Interviewer: A phenylalanine on one of the target's strands lies where several nanobody side chains meet. The target is an antibiotic biosynthesis monooxygenase from Pseudomonadota.

Target sequence: MYGVMGKMKAQPGKRADLVAILLDATADMPGCRSYIVAEDLNDADAIWITEVWDDEASHKASLTLPDVKAAITKARPLIAGFESQTITRVLGGTGL

Starting nanobody: QVQLQESGGGLVQPGGSLRLSCAASGRIPDGYNMSWFRQAPGKEREFVAVANRLYGLTFYADSVQGRFTVSRDDAKNTVYLQMNSLKPEDTAVYYCAITEVSGGKRDAKYWGQGTQVTVSS

Backbone model:
Amino acid sequence: MYGVMGKMKAQPGKRADLVAILLDATADMPGCRSYIVAEDLNDADAIWITEVWDDEASHKASLTLPDVKAAITKARPLIAGFESQTITRVLGGTGL
Amino acid sequence: QVQLQESGGGLVQPGGSLRLSCAASGRIPDGYNMSWFRQAPGKEREFVAVANRLYGLTFYADSVQGRFTVSRDDAKNTVYLQMNSLKPEDTAVYYCAITEVSGGKRDAKYWGQGTQVTVSS
Repeated sequence: MYGVMGKMKAQPGKRADLVAILLDATADMPGCRSYIVAEDLNDADAIWITEVWDDEASHKASLTLPDVKAAITKARPLIAGFESQTITRVLGGTGL
Repeated sequence: QVQLQESGGGLVQPGGSLRLSCAASGRIPDGYNMSWFRQAPGKEREFVAVANRLYGLTFYADSVQGRFTVSRDDAKNTVYLQMNSLKPEDTAVYYCAITEVSGGKRDAKYWGQGTQVTVSS
């Protein structure tokens, strides 16, 4: 399985709006095993995202979905950047 | 090993434009991005722009937002920096770098040799 995990920074005061966009757009993605969005408790602008996919191809295909493309366009002005982003080989886990 | 070659620097008048290119020789490691930095005389090297490879998102330093555009040509393994509305304060050596997304500063894995940009009347 293909894993992506990272810490995203929202523009000041925009974290809640950004979280709403991400959760709405990721509700139904073929080949997605898990998509978790969490707020950082110590940095009011930071969001943690953990993704698990069947394979890299499923992850790449998700970026062409109409709802995902629309969400990326809406989210882009709310994103200040990424503080970390890591690609993994997921071996399994509870809930997968 | 990745080698980086910048080009496109030069002398330009205030309000002018330049386009920088950086070609990478070799495979860029997964989770790494091609970024632009600059260093003015007597100052620390500072972040300018990055094109995130995973999602195709671009990010800019506040000082260049709206004036500079970073783009990629994956077929040529090349990143570009289009610099518009240039100001004297943009005068610097511009560096291409291979950076981890979280590494924003001097945490670059590889650096190019740099290309001089001079904005002067």

How does the binder approach that ring?

Designer: That is the target's Phe82, and the binder's Tyr55, Leu57 and Phe59 in CDR2 and Val101 in CDR3 all rest against it. Numbering runs sequentially along each chain, without an antibody scheme. All structures and binding outcomes here are computed predictions, with no assay behind them. Every mutation is in the binder, and each round is compared with the reference, the best design so far.

Interviewer: We begin with leucine 57 to valine, shortening a side chain that leans on the target's Phe82.

Designer: The calculation has no real preference, so the reference stays. Val57 keeps that contact and adds the target's Arg76, while the binder's Leu54 loses the target's Val4. Either aliphatic side chain seems to serve.

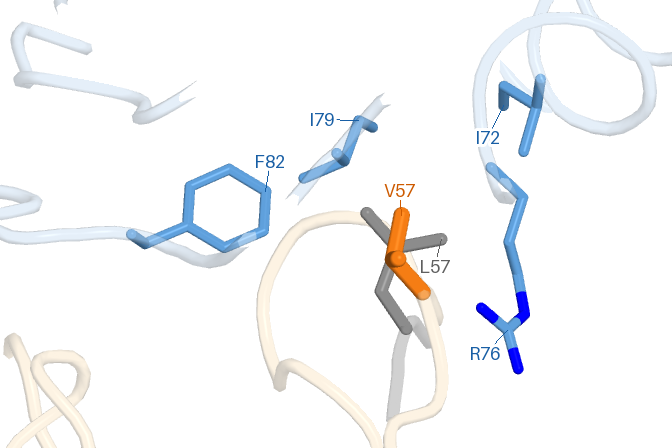
Leucine 57 to valine near Arg76 and Phe82, with the old side chain gray, the new one orange and target residues blue. Only one of the repeated predictions is pictured each time, with dashes for its possible hydrogen bonds; only those that persist from model to model count as bonds in the text.

Interviewer: What about tyrosine 55 to leucine?

Designer: Tyr55 hydrogen-bonds to the target's Glu51 and packs against Phe82. Its replacement is strongly disfavored, and no reliable pose emerges. Leucine has neither ring nor hydroxyl, and either loss could matter.

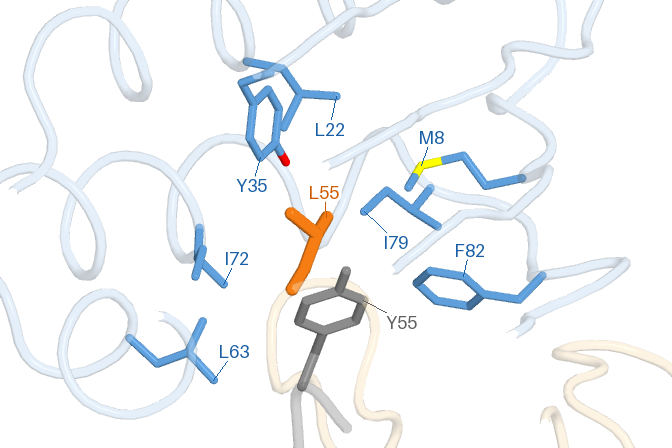
Tyrosine 55 to leucine, with the target's Met8, Leu63 and Phe82.

Interviewer: Next come asparagine 33 to leucine and valine 101 to isoleucine.

Designer: Asn33, in CDR1, has no steady contact, while Val101 lies against the target's Phe82, Ser84 and Gln85. The calculation favors the pair, which becomes the reference. Leu33 grazes Gln85, and Ile101 trades Ser84 for Glu83. The binder's Tyr55 switches its hydrogen bond from the target's Glu51 to the backbone of Gly6, and Leu54 gains a backbone bond to the target's His59. Added hydrophobic surface may help, but the credit cannot be divided.

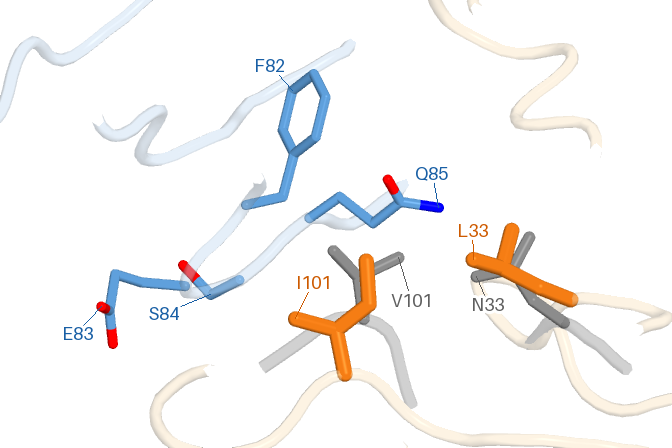
Valine 101 to isoleucine and asparagine 33 to leucine, beside target residues Phe82 through Gln85.

Interviewer: And asparagine 52 to threonine, where the CDR2 amide hydrogen-bonds to the target's Gln85?

Designer: That is heavily disfavored, leaving the placement uncertain. Threonine is also polar, but it is shorter and branched, so its hydroxyl probably cannot reproduce the amide's bond.

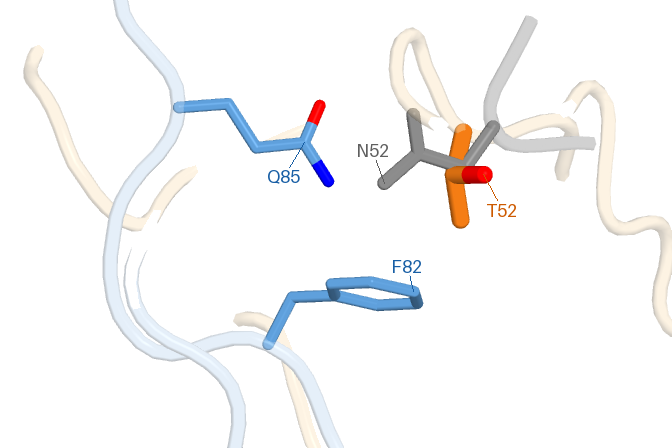
Asparagine 52 to threonine, near the target's Phe82 and Gln85.

Interviewer: How does isoleucine 101 to phenylalanine fare?

Designer: Ile101 rests on the target's Phe82, Glu83 and Gln85. The calculation strongly disfavors the swap and finds no dependable pose. A rigid ring may be hard to accommodate where CDR3 meets the strand.

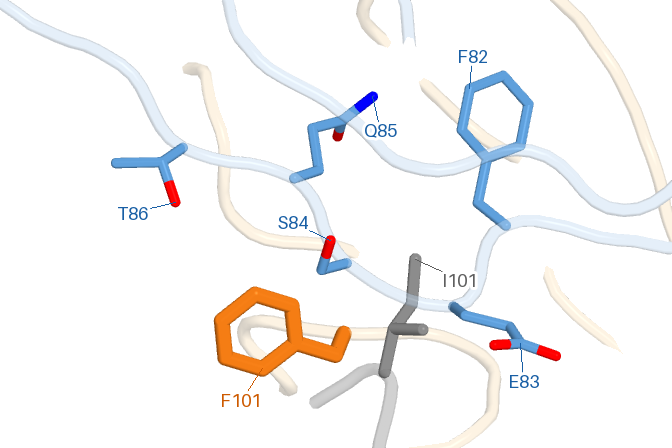
Isoleucine 101 to phenylalanine, alongside target residues Phe82 through Thr86.

Interviewer: Then leucine 54 to tyrosine. What does that leucine touch?

Designer: It packs against the target's Gln85 and Ile87, and its backbone bonds to His59. Tyrosine is favored and enters the reference. It keeps the bond and lies against both His59 and Ile87, so its broad ring plausibly bridges helix and strand. In CDR3, the binder also gains backbone-to-backbone hydrogen bonds, from Ile101 to the target's Gln85 and from Gly103 and Gly104 to its Glu83.

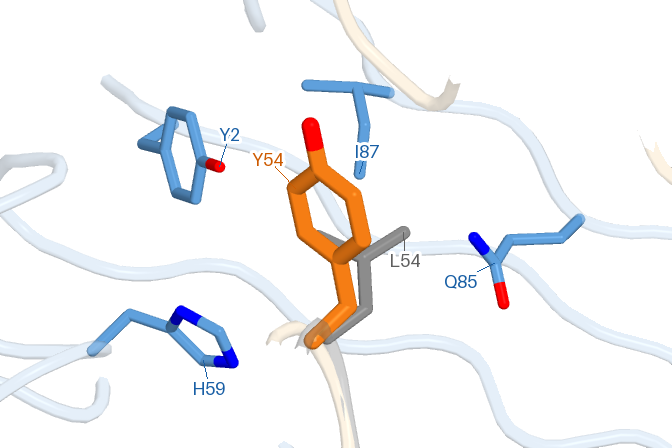
Leucine 54 to tyrosine, among the target's Tyr2, His59, Gln85 and Ile87.

Interviewer: Suppose we combine phenylalanine 59 to leucine with isoleucine 101 to tryptophan.

Designer: Phe59 covers the target's Arg76, Ile79, Gly81 and Phe82, and Ile101 runs along Phe82 through Gln85. Together the mutations are sharply disfavored, with no clear docking. Tryptophan may repeat the trouble with a ring at 101, though shrinking Phe59 could also cost packing.

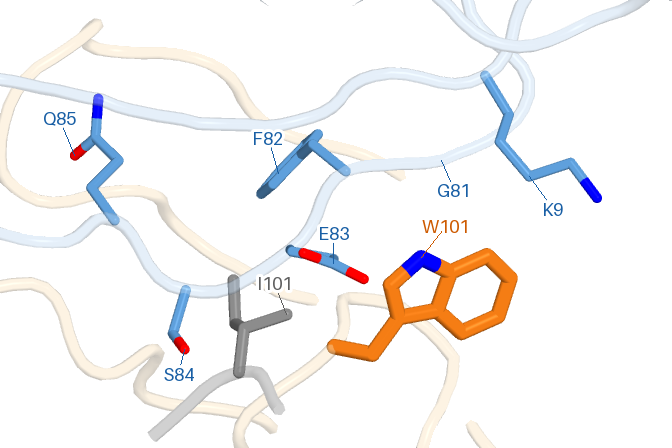
Isoleucine 101 to tryptophan, with target residues Gly81 through Gln85.

Interviewer: What of glycine 31 to histidine, tyrosine 54 to phenylalanine and serine 102 to glutamate?

Designer: The backbone of Gly31 bonds to the target's Gln85, Tyr54 spans His59 and Ile87, and Ser102 brushes Glu83. This set is strongly disfavored, and its pose is unresolved. Crowding at 31, a lost hydroxyl at 54 or repulsion from the target's Glu83 could each contribute.

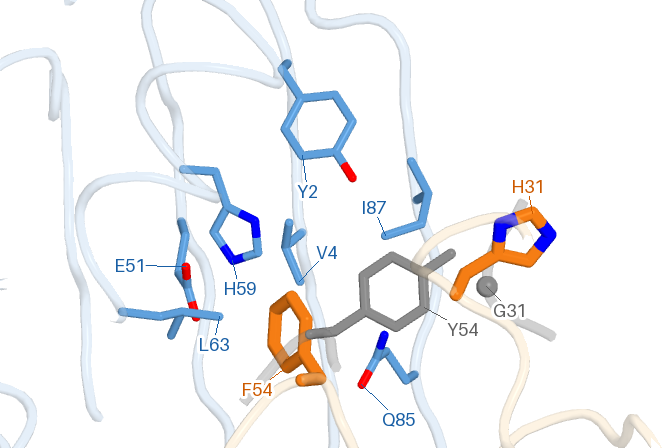
Tyrosine 54 to phenylalanine and glycine 31 to histidine, near the target's His59, Gln85 and Ile87.

Interviewer: Now glycine 31 to asparagine with isoleucine 101 to leucine. Both original residues bond through their backbones to the target's Gln85.

Designer: The calculation disfavors them by a wide margin and cannot place the binder with confidence. Leucine matches isoleucine in size, so shape may matter at 101, or position 31 may lack room for a side chain.

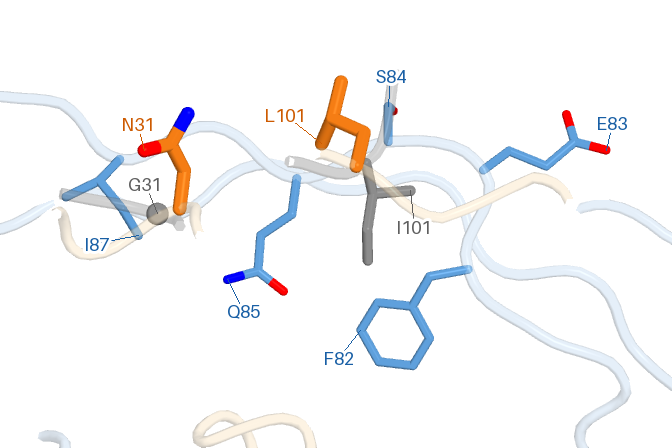
Isoleucine 101 to leucine and glycine 31 to asparagine, by the target's Phe82, Gln85 and Ile87.

Interviewer: Within CDR2, take glycine 56 to methionine, leucine 57 to valine and phenylalanine 59 to threonine.

Designer: Gly56 skims the target's Leu63 and Ile72. Leu57 touches Ile72, Arg76, Ile79 and Phe82, sharing the last three with Phe59. The trio is heavily disfavored, without a trustworthy pose. Valine was tolerated earlier, so suspicion falls more on the long methionine or the lost ring.

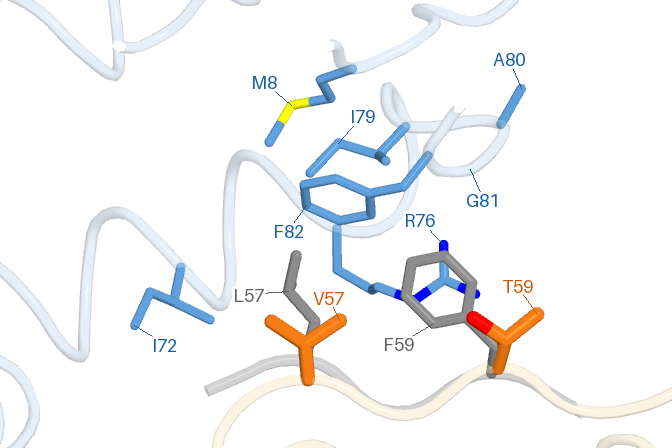
Leucine 57 to valine and phenylalanine 59 to threonine, with the target's Arg76, Ile79 and Phe82.

Interviewer: What happens with isoleucine 101 to valine, restoring the starting residue against the target's Phe82 through Gln85?

Designer: It is strongly disfavored, and no convincing pose remains. The starting design docked with valine, so the contacts do not readily explain this. What suits position 101 apparently depends on the rest of the binder.

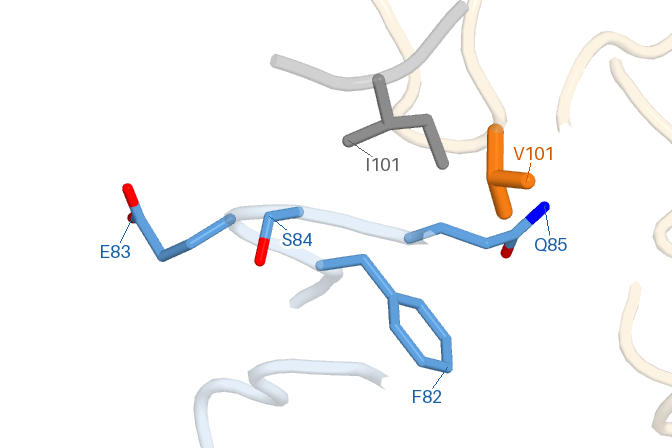
Isoleucine 101 to valine, beside target residues Phe82 through Gln85.

Interviewer: And glycine 31 to phenylalanine with tyrosine 54 to serine?

Designer: Gly31 bonds to the target's Gln85, and Tyr54 sits on His59 and Ile87. The calculation sharply disfavors this pair, leaving the binding mode undefined. Serine probably cannot span the same surface, and phenylalanine may crowd a close backbone approach.

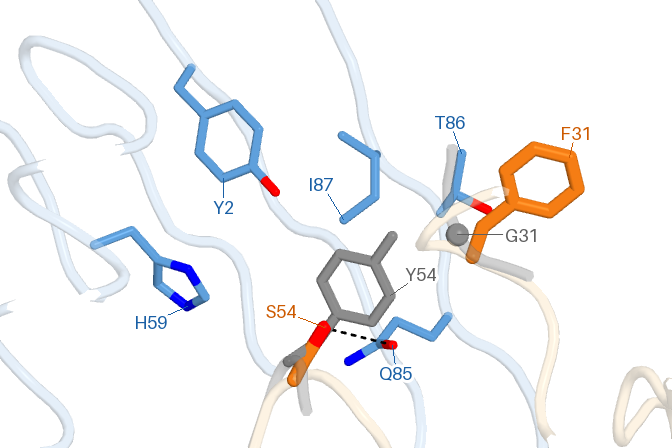
Tyrosine 54 to serine and glycine 31 to phenylalanine, near the target's His59, Gln85 and Ile87.

Interviewer: Tyrosine 55 to phenylalanine removes just a hydroxyl.

Designer: In this reference, Tyr55 packs against the target's Val4, Phe82 and Gln85. The mutation is strongly disfavored, with no secure placement. The hydroxyl evidently matters, perhaps through bonds like those to the target's Glu51 or Gly6 in earlier designs, although this reference shows neither.

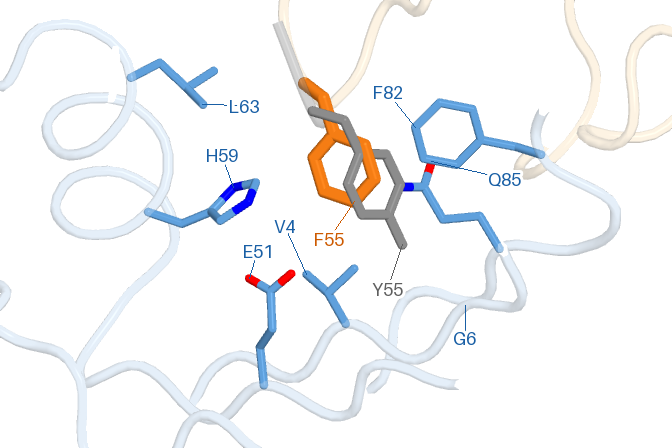
Tyrosine 55 to phenylalanine, among the target's Val4, Gly6, Glu51 and Phe82.

Interviewer: How about glycine 56 to alanine and arginine 106 to tyrosine?

Designer: Gly56 only brushes the target's Leu63 and Ile72, and Arg106 in CDR3 has no lasting contact. These are favored, and both join the reference. Ala56 packs on Leu63, while Tyr106 makes no steady contact either, and Ile101 loses its backbone bond to the target's Gln85. The methyl may fill a small hydrophobic gap, but an indirect effect of Tyr106 remains possible.

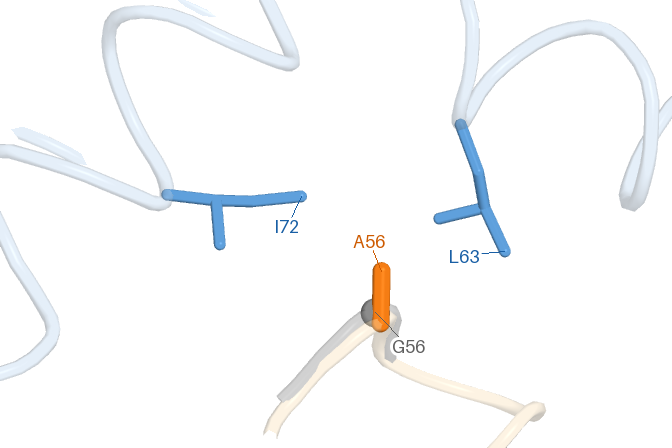
Glycine 56 to alanine, next to the target's Leu63 and Ile72.

Interviewer: Consider arginine 53 to lysine, leucine 57 to valine and isoleucine 101 to proline.

Designer: Arg53 grazes the target's Leu63, Leu57 meets Arg76, Ile79 and Phe82, and Ile101 lines Phe82 through Gln85. The calculation favors this combination, making it the reference. Lys53 still grazes Leu63, Val57 keeps Arg76 and Phe82, and Pro101 keeps Phe82 and Gln85. The binder's Gly104 shifts its backbone bond from the target's Glu83 to Phe82. Proline restricts the backbone and may steady CDR3, though this round does not isolate it.

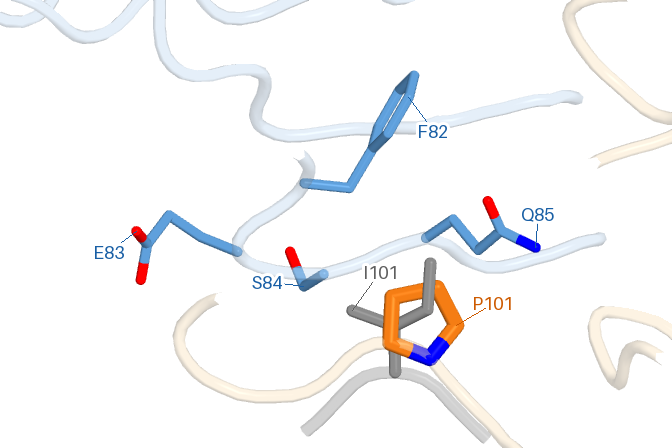
Isoleucine 101 to proline, against target residues Phe82 through Gln85.

Interviewer: What follows from glycine 31 to proline, tyrosine 54 to phenylalanine and tyrosine 55 to valine?

Designer: All three original residues make hydrogen bonds, to the target's Gln85, His59 and Gly6 backbone respectively. The set is heavily disfavored and yields no credible pose. Losing Tyr55 may be enough, given the earlier single mutations there.

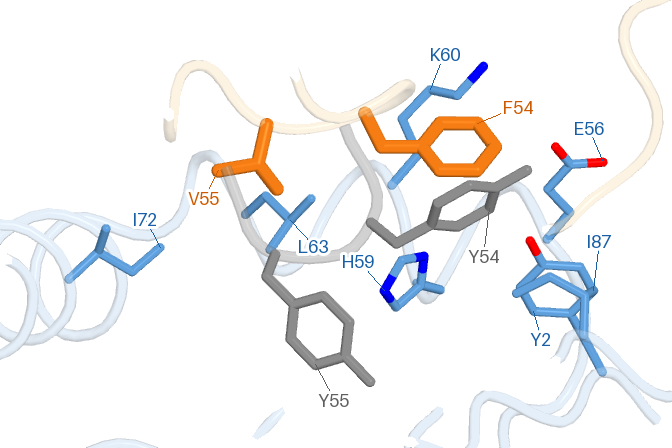
Tyrosine 55 to valine and tyrosine 54 to phenylalanine, with the target's His59, Leu63 and Ile87.

Interviewer: Then there are aspartate 30 to glutamate, phenylalanine 59 to lysine and glycine 104 to tryptophan.

Designer: Asp30 touches the target's Ile87, Phe59 covers Arg76, Ile79, Gly81 and Phe82, and Gly104 pairs with the Phe82 backbone. The calculation strongly disfavors the result. Glu30 keeps Ile87 but nears the like-charged target Glu56. Lys59 exchanges broad packing for a bond to the target's Ala80 backbone, and Trp104 packs on Lys9, Ala80 and Gly81 but loses its backbone pairing. The binder's Tyr55 also loses its bond to Gly6. The new contacts apparently cannot offset the losses and the repulsion.

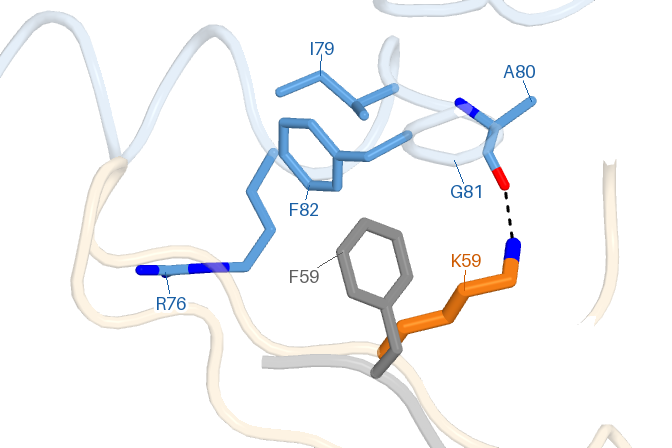
Phenylalanine 59 to lysine, near the target's Arg76, Ala80 and Phe82.

Interviewer: And tyrosine 54 to asparagine, phenylalanine 59 to serine and serine 102 to threonine?

Designer: Tyr54 rests on the target's His59 and Ile87, Phe59 on the patch around Arg76 and Phe82, and Ser102 lightly on Phe82 and Glu83. This is sharply disfavored, and the docking becomes uncertain. Replacing two rings with small polar groups likely removes too much packing.

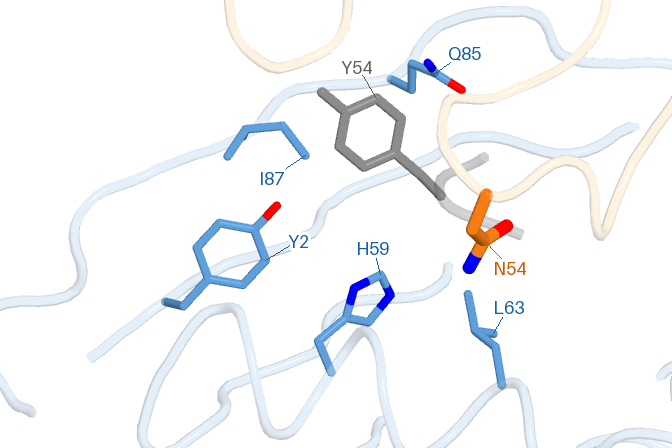
Tyrosine 54 to asparagine, with the target's His59, Gln85 and Ile87.

Interviewer: What about glycine 31 to leucine with serine 102 to glycine?

Designer: Gly31 still bonds to the target's Gln85, while Ser102 just reaches Phe82 and Glu83. The pair is disfavored by a large margin, with no reliable pose. Leucine may crowd the strand, or glycine may loosen CDR3.

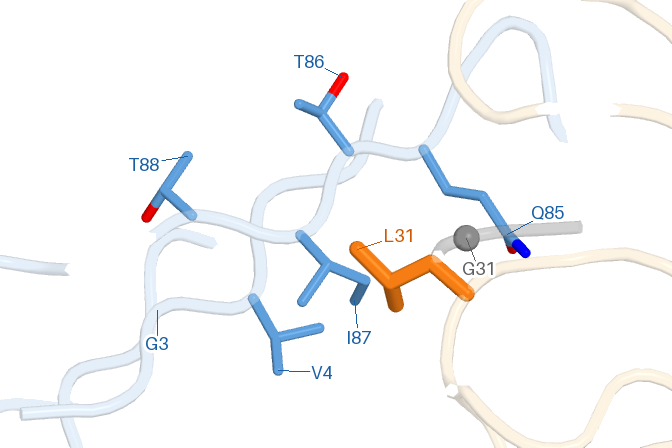
Glycine 31 to leucine, near the target's Val4, Gln85 and Ile87.

Interviewer: Which design stands best overall?

Designer: The reference from the round that introduced Pro101. It carries Leu33, Lys53, Tyr54, Ala56, Val57, Pro101 and Tyr106, has a confidently predicted interface, and is strongly favored by the calculation over the start.

Final nanobody: QVQLQESGGGLVQPGGSLRLSCAASGRIPDGYLMSWFRQAPGKEREFVAVANKYYAVTFYADSVQGRFTVSRDDAKNTVYLQMNSLKPEDTAVYYCAITEPSGGKYDAKYWGQGTQVTVSS

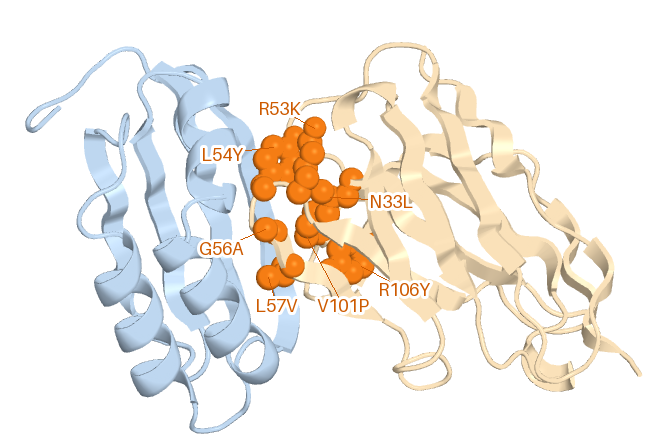
The whole final complex, with the target pale blue, the binder pale orange and side chains that differ from the start as orange spheres.

Interviewer: So what does this target want from a binder?

Designer: The predictions favor surrounding the target's Phe82 with the binder's Tyr55, Phe59, an aliphatic residue at 57 and, in this setting, proline at 101. Tyr55 needs its hydroxyl, and Asn52 its amide facing the target's Gln85. Tyrosine is preferred to leucine at 54, across the target's His59 and Ile87, and a small alanine at 56 fits against its Leu63.

Backbone hydrogen bonds tie the binder's Gly31, Thr58, Gly103 and Gly104 to the target's Gln85, Arg76, Glu83 and Phe82 respectively, and the framework's Asp74 forms a salt bridge with the target's Lys60.

The predictions argue against aromatic bulk at 101, and even conservative swaps there or at 52 and 55 can be costly. They also favor keeping Gly31, Phe59 and Gly104 and keeping acidic side chains away from the target's Glu56, though that evidence comes only from combined mutations.